Engineer: What stands out on this target is a strand arginine with a glutamate close by. A greasy binder could cover the first, yet the second calls for positive charge. What are we looking at?

Analyst: The target is a thioesterase from Actinomycetes, possibly one domain of it; enzymes of this kind cleave thioester bonds. The binder is a nanobody. Structures and outcomes alike are computed here, and nothing has been measured.

Target: MTHRDAFNAALAHLVPQAHRMGVRAVELEPGRIACRVPLDGNGNHIGTMYAGVLFTVAEVLGGGICLPSFDLTRYYPVVRSVRIDFTKPARTDVVAEAALDGIEAIRTEVQAHGRADFTLNATLRDTTGIVVASTEGAYQLRAR

Starting nanobody: EVQLVESGGGLVQAGGSLRLSCVASGINIDNSWLAWYRQPPGNERDWVATIYLDLTYYADSVKGRFTVSRDNAKNTLYLQMNSLEPEDTATYYCWDVKNDIWGQGTLVTVSS

This is the structural model for those sequences.
Amino acid sequence: MTHRDAFNAALAHLVPQAHRMGVRAVELEPGRIACRVPLDGNGNHIGTMYAGVLFTVAEVLGGGICLPSFDLTRYYPVVRSVRIDFTKPARTDVVAEAALDGIEAIRTEVQAHGRADFTLNATLRDTTGIVVASTEGAYQLRAR
Amino acid sequence: EVQLVESGGGLVQAGGSLRLSCVASGINIDNSWLAWYRQPPGNERDWVATIYLDLTYYADSVKGRFTVSRDNAKNTLYLQMNSLEPEDTATYYCWDVKNDIWGQGTLVTVSS
Repeated sequence: MTHRDAFNAALAHLVPQAHRMGVRAVELEPGRIACRVPLDGNGNHIGTMYAGVLFTVAEVLGGGICLPSFDLTRYYPVVRSVRIDFTKPARTDVVAEAALDGIEAIRTEVQAHGRADFTLNATLRDTTGIVVASTEGAYQLRAR
Repeated sequence: EVQLVESGGGLVQAGGSLRLSCVASGINIDNSWLAWYRQPPGNERDWVATIYLDLTYYADSVKGRFTVSRDNAKNTLYLQMNSLEPEDTATYYCWDVKNDIWGQGTLVTVSS
């Protein structure tokens, strides 16, 4: 079972609201994550994707990207802050993606000090490839 | 450097088929976000189709008639165009979304 498949199989339990929105990982590898969310069922009154859905598909990337690289029975991620900029109307399904460098440094820091900060920046694109939103997320990995 | 080269365009009668190719170099297409766009004469580029990992998307005007695919061994993106109509006449471009690199285009002319 791939990390992507494991995340998707567990999503209904881990983040039930994201599951109901239809959020699903399409890629999950060490240091890389992409999730999609459909427009159908998630639109606002003017036919664009509800801003909260855009936030959700981006925010879940922070927890999901930890799965392939950290032992989540010993560590847990927390979100500290997320800034989201809405740059164009989202009138289609959306894919949010992010990359994380420096995984070994994060692991060393959390082992040595019980916590490690990291930043995760996401790009959200519509089906035509156009950027509709972006995020800057501050997260912390903590020992249990 | 990333380069994309389209080929396979030409003149075809309405109802016919063509297969366009986009050969990539400088990237590995199996993880790439790739799209086909087309520019009708005297008009702006219109989105046609996108492929990213297992996801494919199509413009309503081509849905059911066009199929985007790739061959990772040949590092090549394809657009299979069936049931062509005169309104499909355009220069077709492939686009590497993340690197913002376009090919030079291949002309498709559909005669009535």

Analyst: Numbering simply counts along each chain, so it is not an antibody scheme. The arginine is target R125, and the glutamate is target E97. In the starting model, binder W33 (CDR1) and V97 (CDR3) lie against R125, while K98 (CDR3) touches it and forms a salt bridge with E97. CDR2 covers target strand residues such as V26 and R36. T50, W47 and W95 meet the loop from T127 to I130.

Engineer: Take the variant with Y57T in CDR2 and W95T in CDR3. How does it do?

Analyst: It ranks worse than the parent sequence, which stays. Y57 touches target T127, and T57 still does. W95 covers G129 and I130, whereas T95 holds neither. Y37 also loses its hydrogen bond to the T128 backbone. Threonine is probably too small to replace tryptophan's broad surface, though the paired swaps cannot be separated.

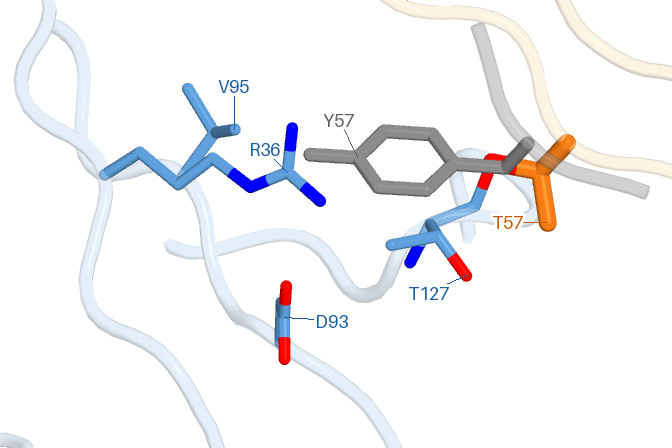
Y57T, with the old side chain in gray, the new one in orange and target residues R36, D93, V95 and T127 in blue. Throughout, dashed lines are the polar contacts of just the one model drawn; the discussion ignores those that don't recur across predictions.

Engineer: Next, T50K in CDR2 with V97W in CDR3?

Analyst: Computed binding goes down sharply, so the parent sequence is unchanged. T50 hydrogen-bonds to the backbone of target T127, and V97 lies on R125 and G129. The model finds no reliable placement for K50 or W97. Both are much larger than what they replace, so crowding is a likely cause, but the blame can't be divided.

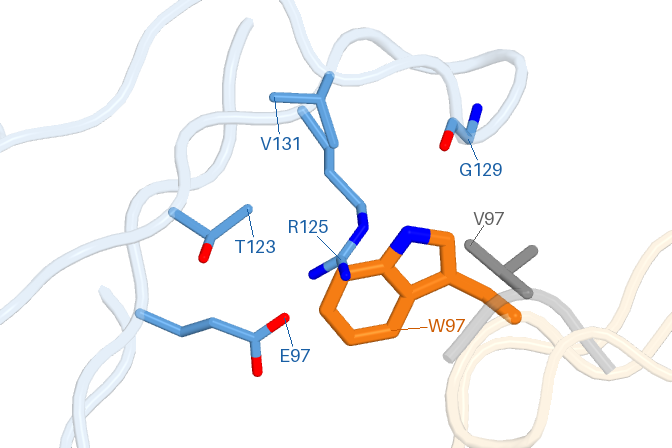
V97W laid onto the earlier design's pose, with target residues E97, T123, R125, G129 and V131.

Engineer: What about Y52F and Y57F, both in CDR2?

Analyst: That pair is disfavored by the calculation, and the parent sequence stands. Y52 touches target V95 and hydrogen-bonds to E97; Y57 sits on T127. Neither phenylalanine is placed with confidence. Phenylalanine has no hydroxyl, so the bond to E97 cannot be kept, which may be part of the cost.

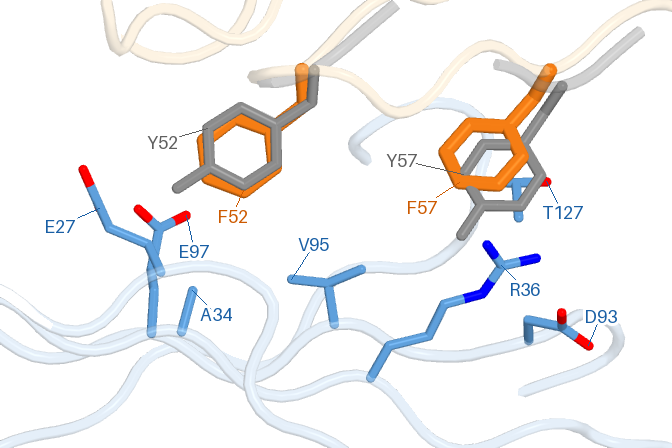
Y52F and Y57F, with target residues E27, A34, R36, D93, V95, E97 and T127.

Engineer: And T50Y with L55T, again in CDR2?

Analyst: It ranks far worse, and the parent sequence carries on. T50 has its bond to the T127 backbone, and L55 covers target V26 and R36. The prediction settles on no position for either replacement. One swap adds bulk and the other removes greasy surface; either could hurt, and this variant doesn't say which does.

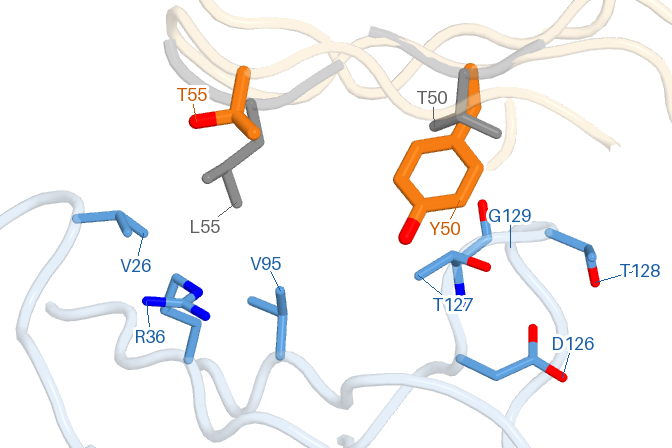
T50Y and L55T laid onto the earlier design's pose, with target residues V26, R36, V95, D126, T127, T128 and G129.

Engineer: Y52Q and Y57R, at the two CDR2 tyrosines?

Analyst: Strongly disfavored by the calculation; no change to the parent sequence. The starting contacts are Y52 with target V95 and E97, and Y57 with T127. Q52 and R57 both lack a dependable pose. The swaps remove two aromatic rings at once, a plausible reason for the drop, with the shares unknown.

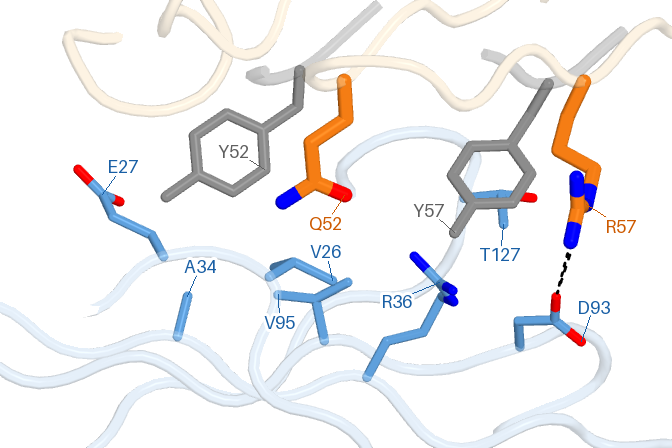
Y52Q and Y57R, with target residues V26, E27, A34, R36, D93, V95 and T127.

Engineer: Y52M in CDR2, together with W95F in CDR3?

Analyst: Computed binding goes down, and the parent sequence remains. M52 keeps target V95 and adds V26, but loses the hydrogen bond to E97. F95 has no lasting contact where W95 covers G129 and I130. Y57 gains D93. Phenylalanine's smaller ring may fall short of that loop, though methionine could share the blame.

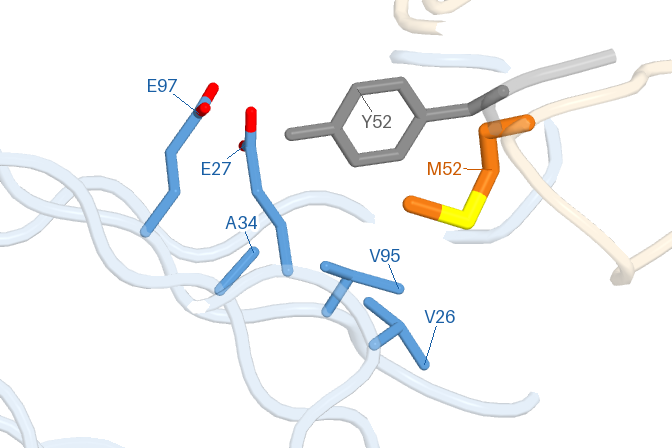
Y52M, with target residues V26, E27, A34, V95 and E97.

Engineer: Keep W95F, but make the CDR2 swap Y52Q?

Analyst: This variant ranks far worse, and the parent sequence is kept. Y52's contacts with target V95 and E97, and W95's with G129 and I130, give way to side chains the model can't place reliably. Since W95F is common to both variants, glutamine appears to suit position 52 less than methionine in that setting, perhaps because it is less greasy.

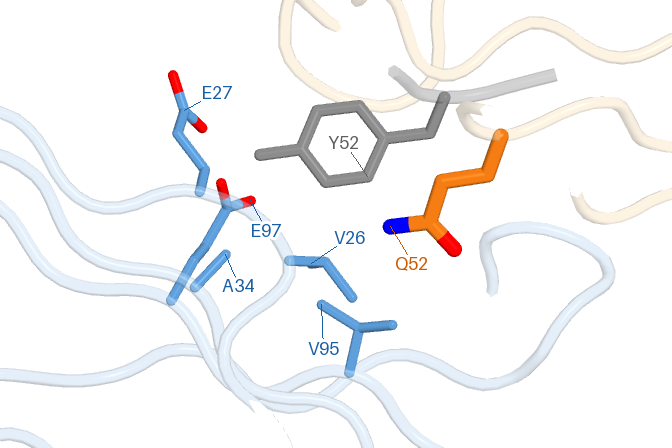
Y52Q, with target residues V26, E27, A34, V95 and E97.

Engineer: Now Y52N by itself?

Analyst: It comes out level with the parent sequence, which is retained. N52 only grazes target V95 and has no hydrogen bond to E97, while binder K98 now lies against E97. That new contact may offset the loss, but the contacts alone don't fully explain a tie.

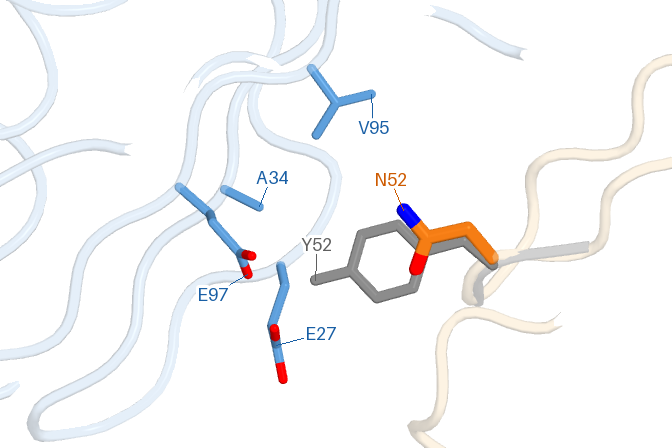
Y52N, with target residues E27, A34, V95 and E97.

Engineer: Moving to CDR1, S32A with W33F?

Analyst: It ranks better, and both swaps go into the parent sequence. Position 32 has no steady target contact before or after. F33 keeps R125 and G129 but gives up V95. Y52 loses its bond to E97, and K98 now lies against that glutamate. The contact list doesn't account for the gain; a smaller aromatic ring may simply fit better. Neither swap can claim the credit alone.

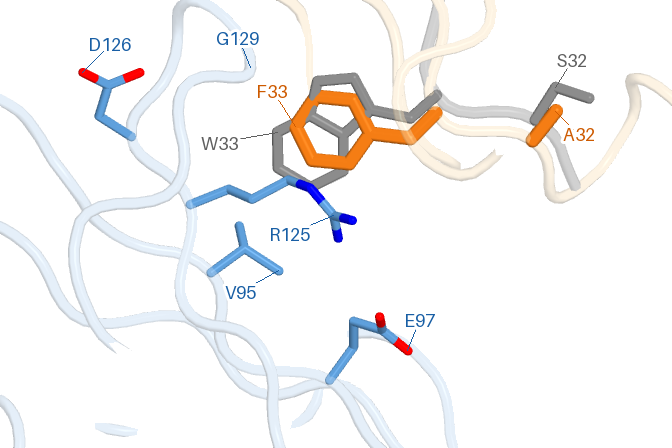
W33F and S32A, with target residues V95, E97, R125, D126 and G129.

Engineer: On that new parent sequence, W95F and V97I in CDR3?

Analyst: Computed binding falls a long way, so neither swap is kept. W95 touches target G129, and F95 has no steady contact. V97 covers R125 and G129, but I97 reaches only G129. F33 loses both of those residues too, and Y52 loses A34. Even modest changes of shape seem to disturb the packing here, and the two are not separable.

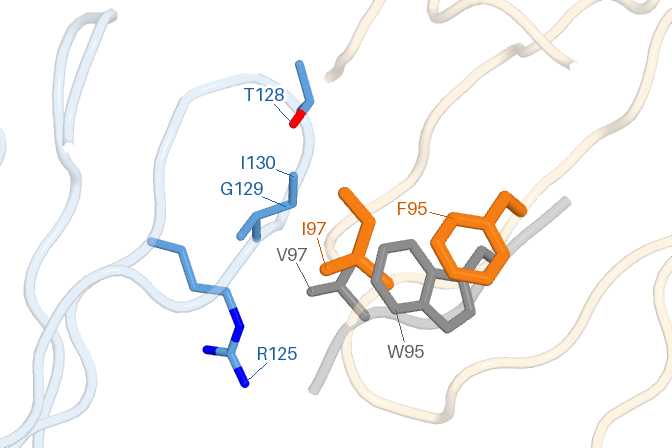
V97I and W95F, with target residues R125, T128, G129 and I130.

Engineer: K98R, alone, in CDR3?

Analyst: It is strongly favored by the calculation and becomes part of the parent sequence. K98 rests against target E97; R98 does too, and adds a salt bridge with it. There are costs: R98 sits near the like charges of R32 and R125, and L53 loses V26. The likely reason for the gain is a firmer charge pairing with E97. As a single swap, it earns the credit.

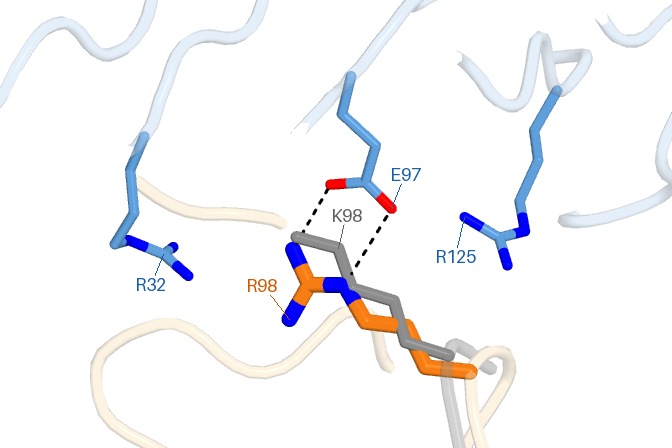
K98R, with target residues R32, E97 and R125.

Engineer: F33E in CDR1 would put an acid near R125. What happens?

Analyst: The variant ranks far worse, and F33 stays in the parent sequence. F33 lies against target R125, while E33 has no trustworthy pose. Opposite charge looks attractive on paper, but losing the aromatic surface probably costs more.

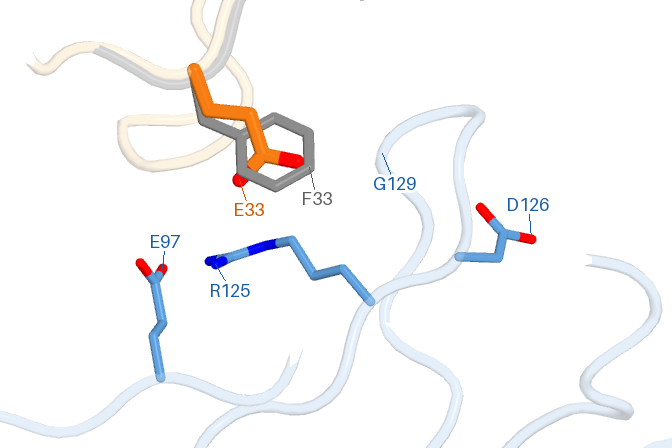
F33E laid onto the earlier design's pose, with target residues E97, R125, D126 and G129.

Engineer: D54N, in CDR2?

Analyst: Computed binding goes down, and D54 is kept. It makes only slight contact with target R4, and N54 makes none that lasts. L53 picks up V26, but Y52 loses a hydrogen bond to E27. Asparagine is neutral, so the lost attraction to R4 is a reasonable explanation.

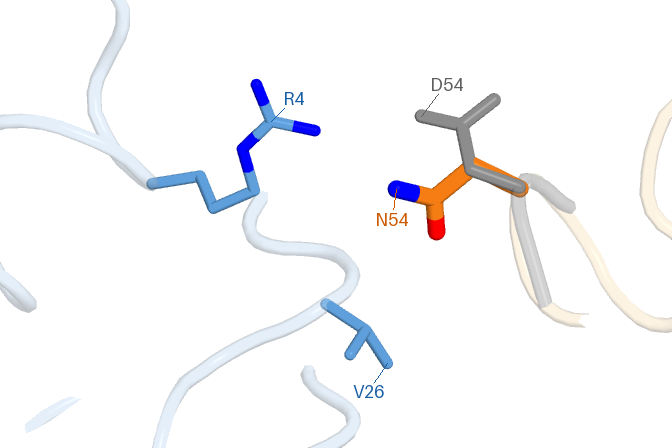
D54N, with target residues R4 and V26.

Engineer: L55W in CDR2, with W95L in CDR3?

Analyst: That pair is heavily disfavored, leaving the parent sequence as it was. W55 keeps L55's contacts with target V26 and R36. L95 loses G129 and I130, and Y52 loses A34. L53 gains V26 and R98 gains a salt bridge with E27, yet neither rescues the variant. The missing aromatic at 95 is the likelier culprit, but the pair doesn't prove it.

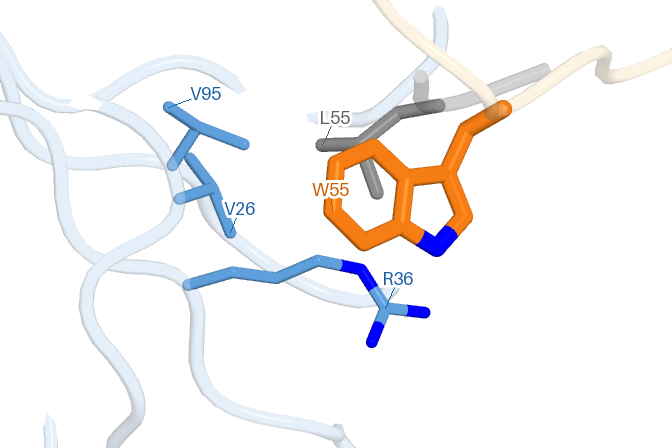
L55W, with target residues V26, R36 and V95.

Engineer: N31R in CDR1, plus D54E in CDR2?

Analyst: It ranks better, and the parent sequence takes up both. N31 just grazes target E27 and R32; R31 forms salt bridges with E27 and E29. D54's faint contact with R4 becomes a salt bridge from E54. Longer side chains with charges opposite to their partners' plausibly explain the gain, which the two swaps share.

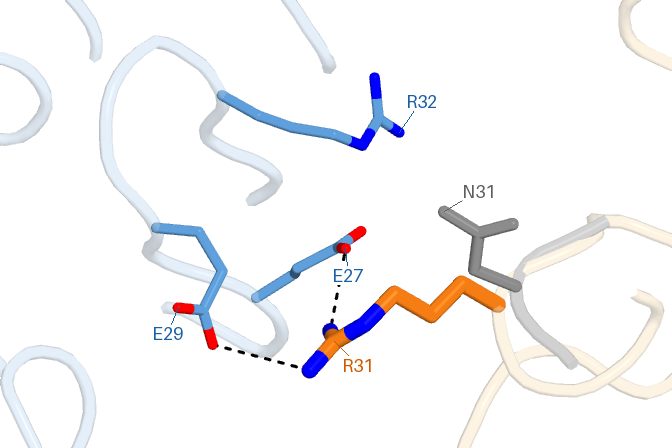
N31R, with target residues E27, E29 and R32.

Engineer: And T50Y on its own, in CDR2?

Analyst: Far worse in the ranking, so T50 remains. It hydrogen-bonds to the T127 backbone, while Y50 gets no convincing placement. Tyrosine is probably too bulky here, and this time no second swap clouds the result.

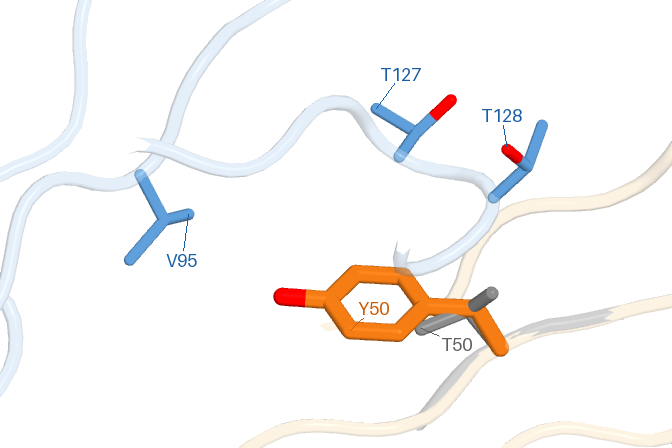
T50Y laid onto the earlier design's pose, with target residues V95, T127 and T128.

Engineer: Which sequence leads overall?

Analyst: The parent sequence carrying S32A, W33F, K98R, N31R and D54E. It ranks far better than the starting nanobody, and its interface is predicted with confidence.

Final nanobody: EVQLVESGGGLVQAGGSLRLSCVASGINIDRAFLAWYRQPPGNERDWVATIYLELTYYADSVKGRFTVSRDNAKNTLYLQMNSLEPEDTATYYCWDVRNDIWGQGTLVTVSS

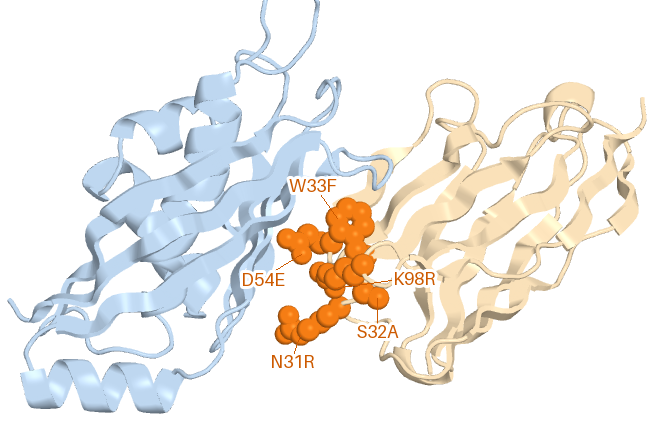
The whole final complex, target in pale blue and binder in pale orange, with side chains that differ from the start as orange spheres.

Engineer: So what does this target want from a binder?

Analyst: The predictions favor charges matched to its charged patches. Arginine at 98 facing E97 is the clearest lesson, despite R32 and R125 nearby. Arginine at 31 toward E27 and E29, and glutamate at 54 toward R4, look good as a pair; the loss with D54N supports an acid at 54.

Around the T127 to I130 loop, they favor shape. Keep threonine at 50, since tyrosine fails there even alone. Keep tryptophan at 95 and valine at 97: every variant changing either ranks lower, though always with a second swap. At 33, favor phenylalanine over glutamate; its edge over tryptophan arrived together with S32A.

In CDR2, leucine at 55 and tyrosine at 57 are the cautious choices, as their replacements were tested only in losing pairs. Position 52 is less strict, because asparagine alone ties with tyrosine in the starting sequence. Above all, avoid bulk at 50, and don't trade the aromatic at 33 for a charge.